Designing a minibinder against a sponge death domain, one change at a time

The target is a death domain-containing protein from the sponge Amphimedon queenslandica, and the stretch used here may be one domain of it. Death domains are small helical modules that typically work by binding other proteins. Everything below, structures and outcomes alike, is computed by a prediction model rather than measured, and real binding may differ.

Target sequence: IKDLDIVIKELITNQHLPSAVWQRLGLQLGLYYEPRLVDIDEKHRGDPVKCFYECMSAWLKGEDKVREKGDPSWSSLATALDAIEEKSIASYIRDKYPHS

The binder is a 91-residue helical minibinder. Each design changes one or more residues of the incumbent, the best design so far, and replaces it only if it is predicted to do better.

Starting design: SNKKRRRRKRMKKIMDRLAVKISKKAVALEPLGEKTESEKVKALAKKGLKLEAEANRLLREMYRTFNYDDIPRVRELEKEIEAILKEVKAQ

Backbone model:
Amino acid sequence: IKDLDIVIKELITNQHLPSAVWQRLGLQLGLYYEPRLVDIDEKHRGDPVKCFYECMSAWLKGEDKVREKGDPSWSSLATALDAIEEKSIASYIRDKYPHS
Amino acid sequence: SNKKRRRRKRMKKIMDRLAVKISKKAVALEPLGEKTESEKVKALAKKGLKLEAEANRLLREMYRTFNYDDIPRVRELEKEIEAILKEVKAQ
């Protein structure tokens, strides 16, 4: 998993995940609430899609505690989606991107 | 069809606002349930996070289908989550 645009397309465009859940997802992916998620929210106040983009970008870069939870991958994304009760999206991701 | 597009755009704005309100409350609620030793607070936090998940499921269906019948239910879920968060904070 390398392409931020593909991740965003799968989650928001294809699966209709509300972009507003980006902090919930970021926490499960290993990003710090303070200062990172708070700073992203302040920087792009009122624009959850931009917040979502920046949050996923930080994840793909392995920021904060991301690598302690596992290198960024479709599998680790699906695990994080399960943790916020997005089980149908997690299943979709696992089916489309097995072992990657 | 311009009327349909204007209505869809208006409804999307309503849904986006609800999604933000719900997610902010869930972000506040989750650590309160994790940090506590109170089984009551843990159960309330778990309930609130399941309500968030149900609200998000309904929002996804509405984004996908353009059937907005469940907006009142999502508003109700938002108020329930708010009430749970207030109760947890009062503990």

In the starting model, the binder's first two helices hold the target. On helix 1, binder Val20 and Ser23 sit against target Ala20, and Ser23 also hydrogen-bonds to that residue's backbone. Further along, binder Ala26 touches target Arg24, while Val27 nestles among target Gln23, Arg24 and Tyr33. On helix 2, binder Glu52 forms a salt bridge with target Arg24, Ala53 meets target Glu85, and Asn56 and Leu59 rest on target Pro18. Binder Arg60 reaches widest: it lies against target His16, Leu17, Pro18 and Ile89, pairs with the charge of Glu86 and hydrogen-bonds to Ser88. Binder Tyr63 covers target His16 and Pro18, and Arg64 also lies against His16.

The first design carries A19G, on helix 1 beside the residues that meet target Ala20. The mutation is predicted to destabilize the complex severely, so the starting design remains the incumbent. Ala19 only grazes target Pro18 and Ala20, yet with glycine the whole binder settles in a different pose, where Gly19 is merely near target Arg24. Glycine makes helices more flexible, which may be part of the reason.

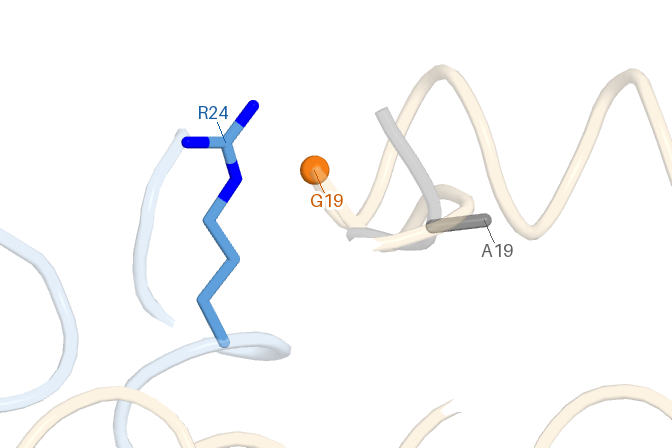
Close-up of A19G, with the old binder laid onto the new pose: old side chain gray, new one orange, target Arg24 blue. Throughout, dashed lines are the polar contacts of just the one model drawn; the description keeps to bonds found in a majority of the models.

The next design pairs S23N on helix 1 with R64Y on helix 2. Computed binding goes down by a wide margin, and the incumbent stays. The direct contacts survive: Asn23 keeps the hydrogen bond to the backbone of target Ala20, and Tyr64 still lies against target His16. The losses are next door, where binder Arg60 gives up its hydrogen bond to target Ser88 and Tyr63 leaves His16. The bulky new ring at 64 may disturb these neighbors, but the pair does not show which mutation is responsible.

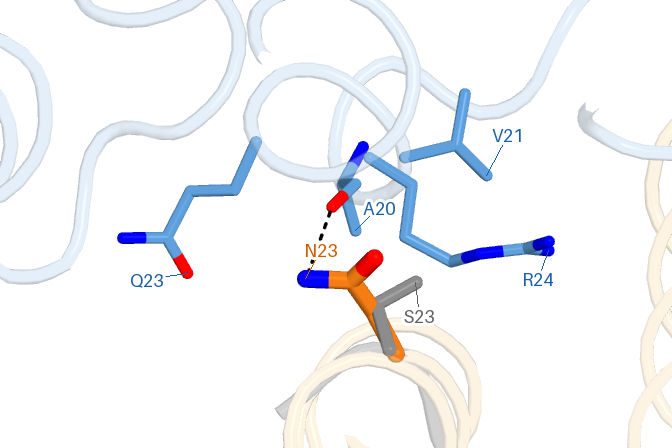
Close-up of S23N, with target Ala20, Val21, Gln23 and Arg24.

E30S/R64T comes next, with position 30 near the end of helix 1. This design is also predicted to destabilize the complex strongly and is set aside. Glu30 only grazes target Arg24 and Gln28; Ser30 keeps just the brush with Arg24. Thr64 still touches target His16, but binder Leu59 comes off Pro18, and Arg60 loses both its hydrogen bond to Ser88 and its contact with Ile89. Serine also removes a negative charge near Arg24, a plausible cost, though the two mutations cannot be separated.

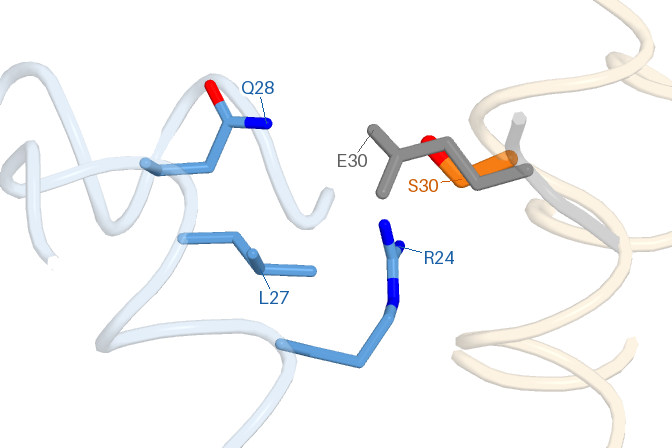
Close-up of E30S, with target Arg24, Leu27 and Gln28.

N56M is tried alone, in the middle of helix 2. Computed binding drops sharply, and the incumbent is unchanged. Met56 keeps the contact with target Pro18 and adds one with Val21, so the position itself becomes greasier and better covered. In exchange, binder Leu59 loses its hold on Pro18. The longer side chain may be crowding its neighbor, making the local gain a poor trade.

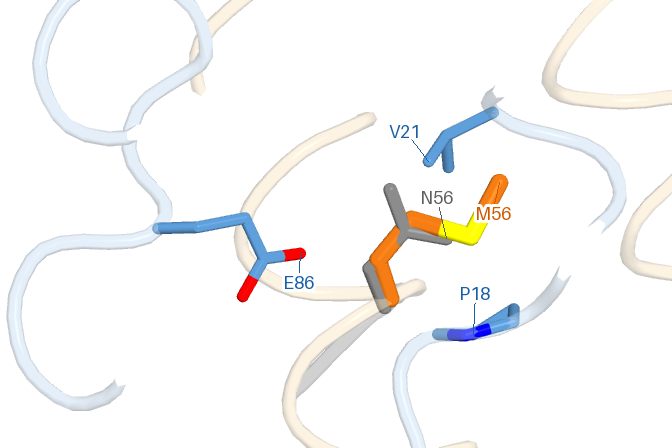
Close-up of N56M, with target Pro18, Val21 and Glu86.

E52D, also alone, keeps the negative charge but shortens the side chain that carries it. It is predicted to destabilize the complex by a large amount, and the incumbent stands. The salt bridge with target Arg24 is still modelled, but the snug contact along the arginine is gone. Aspartate is one carbon shorter than glutamate, so it probably offers less surface to Arg24 even where the charges still meet.

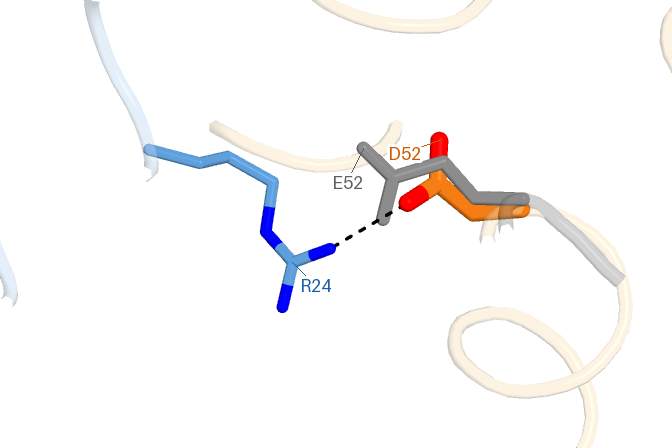
Close-up of E52D, with target Arg24.

E30K/R64A returns to positions 30 and 64 with different residues. The pair is predicted to stabilize the complex, and this design becomes the new incumbent. Ala64 still rests on target His16 with far less bulk than arginine. Lys30, however, places a positive charge near target Arg24, which should be unfavorable on its own. The contacts therefore do not explain the gain, and it belongs to the pair.

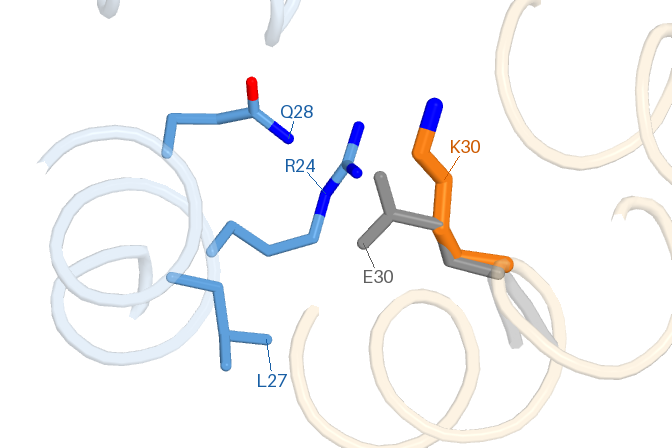
Close-up of E30K, with target Arg24, Leu27 and Gln28.

V20T swaps a greasy side chain for a polar one of similar size, facing target Ala20. Computed binding goes up, and the mutation is carried forward. The local contacts seem to argue otherwise: Thr20 only grazes Ala20, and binder Ser23 loses its packing there while keeping its backbone hydrogen bond. Binder Asp16, a turn earlier on the helix, now sits against target Pro48. A small shift toward that proline may help, but this is a tentative reading.

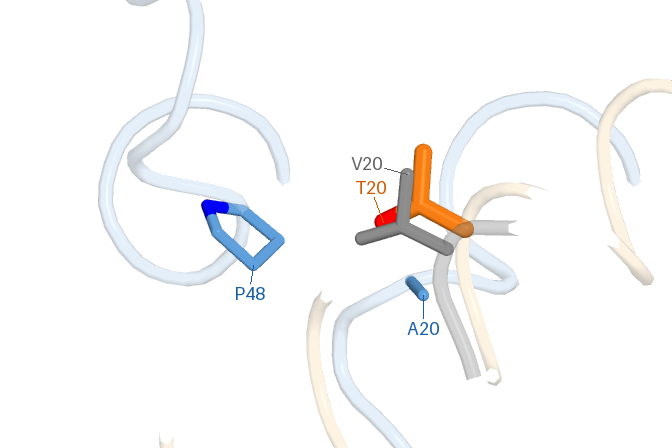
Close-up of V20T, with target Ala20 and Pro48.

S23E/K30W/Y63M/A64S alters both binding helices at once. Predicted binding collapses, and the incumbent holds. The model no longer settles on a reliable placement for the binder, so there are no new contacts to read. What is at stake is clear from the incumbent: Ser23's hydrogen bond to the backbone of target Ala20, and the cover that Tyr63 gives target His16 and Pro18. Methionine lacks tyrosine's aromatic ring and hydroxyl, but with four mutations together none can be singled out.

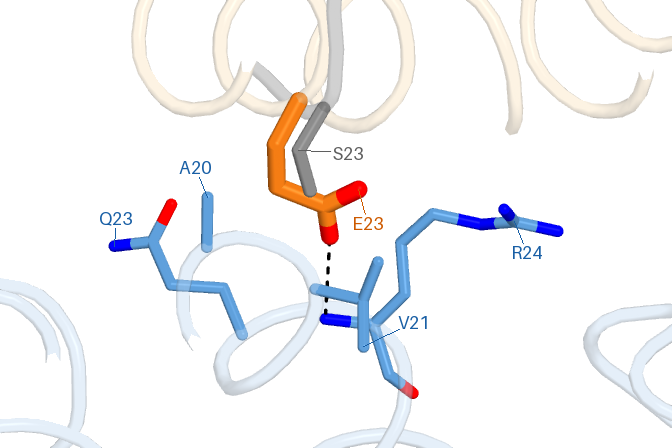
Close-up of S23E, with target Ala20, Val21, Gln23 and Arg24.

L49Y/E52K/L59M/Y63M puts all its mutations on helix 2. The complex is predicted to be heavily destabilized, and the design is dropped. Here too the binder has no dependable position in the model. In the incumbent, Leu49 and Leu59 only graze target Arg24 and Pro18, whereas Glu52 holds Arg24 through opposite charge. Lysine at 52 would set positive against positive, a likely contributor, although the other three mutations may share the blame.

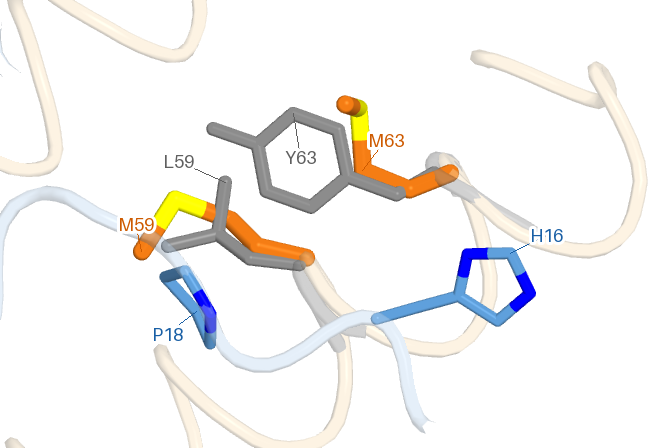
Close-up of Y63M and L59M, with the variant laid onto the earlier design's pose and target His16 and Pro18 shown.

R7K lies near the start of helix 1, away from the target. Computed binding is essentially unchanged, so the incumbent is kept. Neither Arg7 nor Lys7 has a steady contact with the target, and both are positively charged, which fits the flat result. The one difference noted at the interface is that binder Val27 also reaches target Leu27.

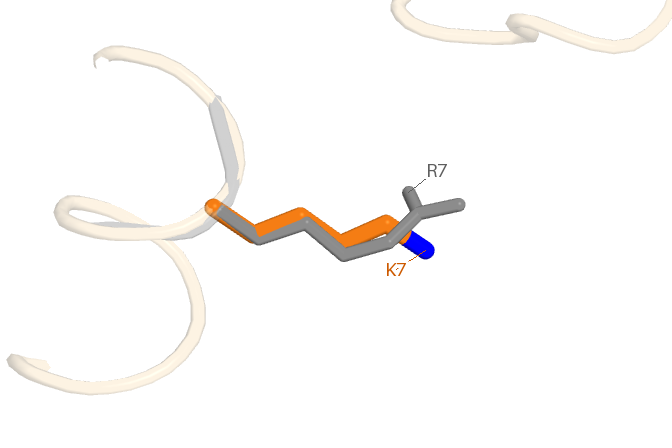
Close-up of R7K, where no target residue is close enough to be drawn.

R60F/Y63N changes two neighbors on helix 2 that share the surface around target His16 and Pro18. The pair is predicted to destabilize the complex drastically, and the incumbent stays in place. The modelled binder loses any trustworthy placement. Before the change, Arg60 lies along His16, Leu17, Pro18 and Ile89 and hydrogen-bonds to Ser88, while Tyr63 covers His16 and Pro18. Phenylalanine has no charge to offer nearby Glu86, and asparagine has no ring to lay on the proline; either loss, or both, could matter.

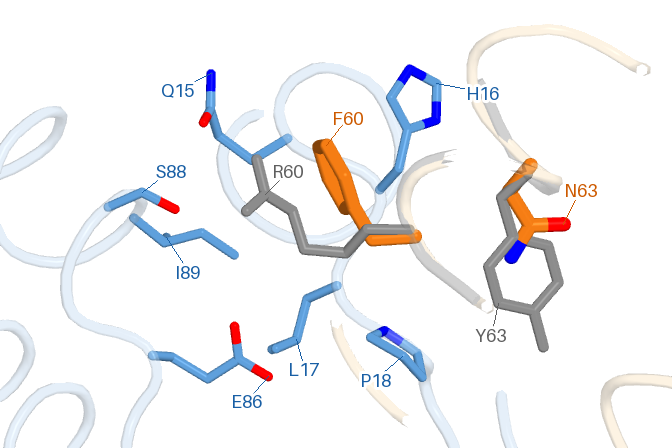
Close-up of R60F and Y63N, with the variant laid onto the earlier design's pose and target Gln15, His16, Leu17, Pro18, Glu86, Ser88 and Ile89 shown.

M15L/A28K/P31L/I71V spreads over helix 1 and helix 3. Together the mutations are predicted to stabilize the complex, and all four are carried into the new incumbent. Only one makes a direct contact: Leu31 now lies against target Tyr33, which Pro31 did not steadily touch. A greasy side chain beside an aromatic ring is a sensible match. Positions 15, 28 and 71 have no steady contact with the target before or after, so any help from them would be indirect, and the gain cannot be divided among the four.

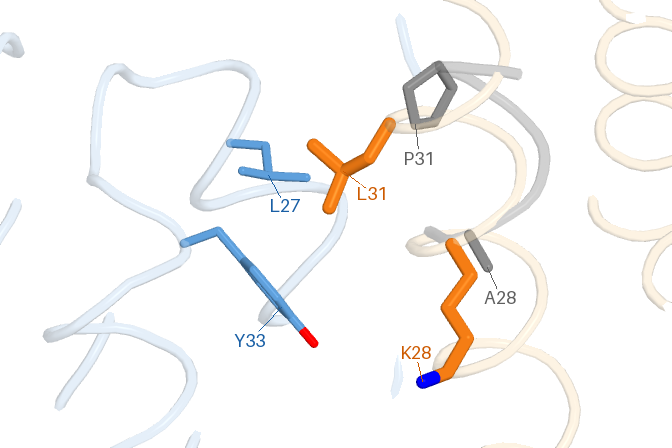
Close-up of P31L and A28K, with target Leu27 and Tyr33.

K24M/L31K works on helix 1 of this new incumbent. Computed binding falls steeply, and the design is not kept. In the incumbent, Lys24 forms a salt bridge with target Asp41 and Leu31 rests on Tyr33. Methionine cannot pair with the aspartate, and lysine brings charge to a spot where a greasy residue was in contact. The binder has no settled pose in the model, so the two effects stay entangled.

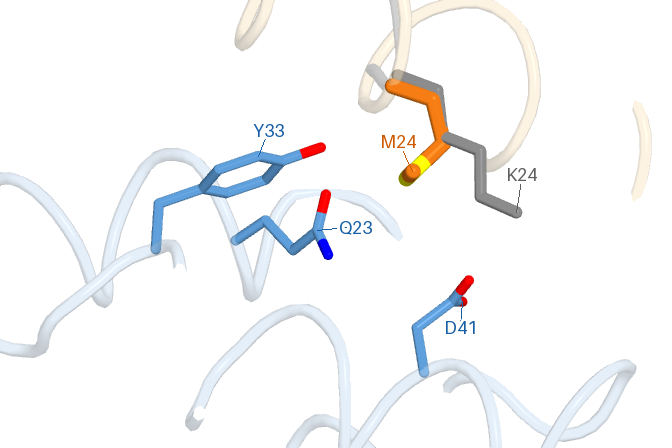
Close-up of K24M, with the variant laid onto the earlier design's pose and target Gln23, Tyr33 and Asp41 shown.

D16F/L31R/L59M/Y63H touches both ends of the contact surface. It is predicted to destabilize the complex greatly, leaving the incumbent as it was. Once more the modelled binder finds no firm position. The incumbent has Asp16 against target Pro48, Leu31 on Tyr33 and Tyr63 on Pro18, with Leu59 grazing that same proline. Arginine at 31 gives up a greasy contact for a charged group, one possible cause among four.

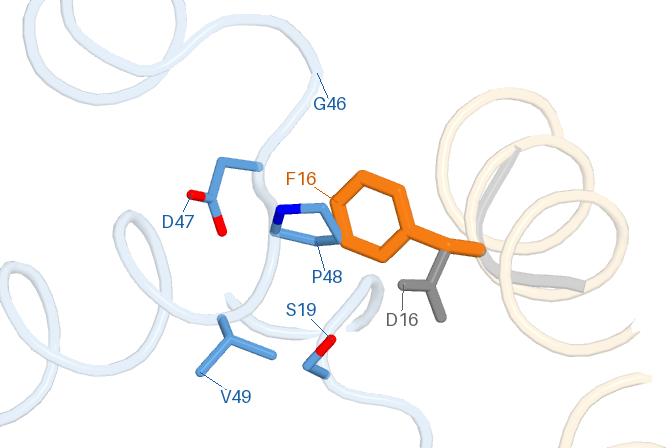
Close-up of D16F, with the variant laid onto the earlier design's pose and target Ser19, Gly46, Asp47, Pro48 and Val49 shown.

N56Y tests a large aromatic residue at position 56, by itself. Computed binding goes down by a large margin, and the incumbent survives. Locally the mutation looks generous: Tyr56 lies on target Pro18, Val21 and Glu86 and hydrogen-bonds to Glu86. Binder Arg60 also gains a hydrogen bond to the backbone of His16, and Val27 reaches Leu27. But binder Asp16 leaves Pro48, and Glu52 loses its packing on Arg24. The ring's bulk probably shifts the helices, so contacts made at 56 are paid for elsewhere.

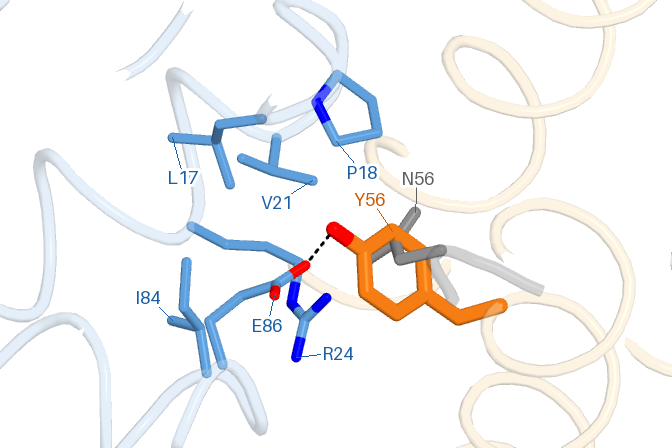
Close-up of N56Y, with target Leu17, Pro18, Val21, Arg24, Ile84 and Glu86.

V27E/R60N changes one central residue on each binding helix. The pair is predicted to be severely destabilizing, and the incumbent remains. The model gives no reliable pose. Val27 had filled the space between target Gln23, Arg24 and Tyr33, and Arg60 had paired with Glu86 while lying on His16 and Ile89. Glutamate puts a charge in a largely packed spot, and asparagine has no charge for the salt bridge; the design does not show which counts for more.

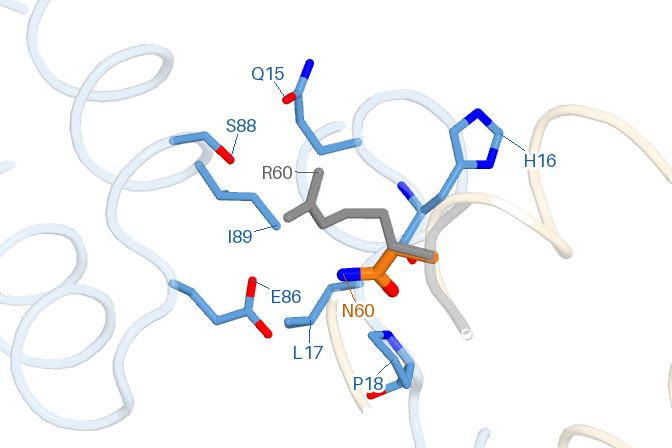
Close-up of R60N, with the variant laid onto the earlier design's pose and target Gln15, His16, Leu17, Pro18, Glu86, Ser88 and Ile89 shown.

D16E/S23D makes two modest-looking mutations on helix 1. Even so, computed binding drops heavily, and neither is retained. Glu16 still touches target Pro48. Asp23 sits against target Ala20 and Val21 but loses the hydrogen bond to the backbone of Ala20 that Ser23 made, while binder Lys30 gains one to Gln28. The lost bond is a reasonable suspect, though D16E may contribute too.

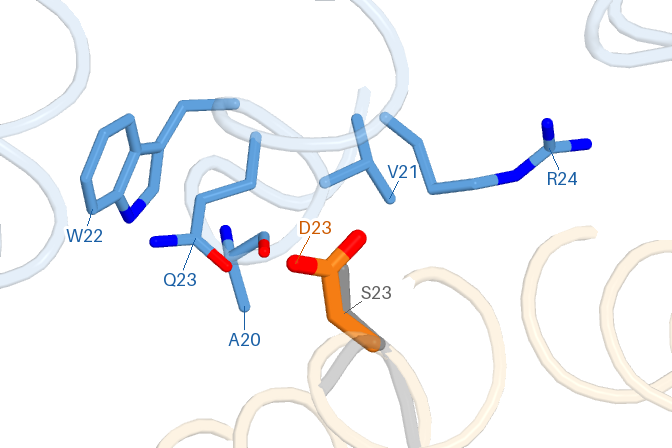
Close-up of S23D, with target Ala20, Val21, Trp22, Gln23 and Arg24.

R60K keeps the positive charge at position 60 and changes its shape. Computed binding stays level, so the incumbent is not replaced. Lys60 retains the salt bridge with target Glu86 and lies against His16, Leu17 and Pro18, though it gives up Ile89, and binder Asn56 loses its contact with Pro18. Keeping the charge probably accounts for much of the tolerance here.

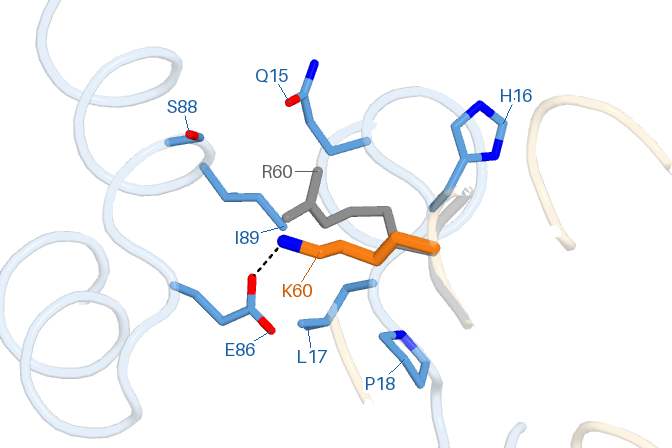
Close-up of R60K, with target Gln15, His16, Leu17, Pro18, Glu86, Ser88 and Ile89.

The best design is therefore the incumbent that came out of M15L/A28K/P31L/I71V, which also carries E30K, R64A and V20T. It is predicted to bind far better than the starting design.

Final design: SNKKRRRRKRMKKILDRLATKISKKAVKLKLLGEKTESEKVKALAKKGLKLEAEANRLLREMYATFNYDDVPRVRELEKEIEAILKEVKAQ

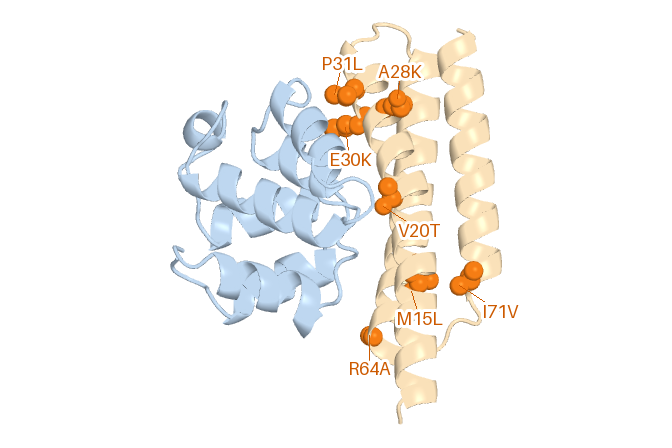
The whole final complex, target pale blue and binder pale orange, with the side chains that differ from the start as orange spheres.

The predictions favor a binder that lays two helices over this site and fits each side chain closely. On helix 2, position 52 wants the full length of glutamate against target Arg24: aspartate alone is costly, and lysine appears only in a failed group. Position 56 wants asparagine beside Pro18, since methionine and tyrosine each fail alone despite adding contacts. Position 60 wants a long, positively charged side chain facing Glu86; arginine and lysine serve about equally, while phenylalanine and asparagine occur only in failed pairs. Tyrosine at 63 is the safest choice over Pro18, as every design replacing it fares far worse, though always with other mutations present. Small alanine at 64 suits the spot by His16, on the evidence of a successful pair.

On helix 1, alanine is clearly preferred to glycine at 19, and threonine to valine at 20. Serine at 23 is best left alone: asparagine, glutamate and aspartate all appear in much weaker designs, but never by themselves. Less firmly, the results support lysine at 24 for Asp41, valine at 27 in its packed spot, and leucine at 31 against Tyr33, where lysine and arginine both feature in failures. Lysine at 30 comes with a gain that its closeness to Arg24 does not explain. The broad caution is to avoid judging a mutation by its own new contacts: here, extra bulk that disturbs neighboring residues is predicted to cost more than it brings.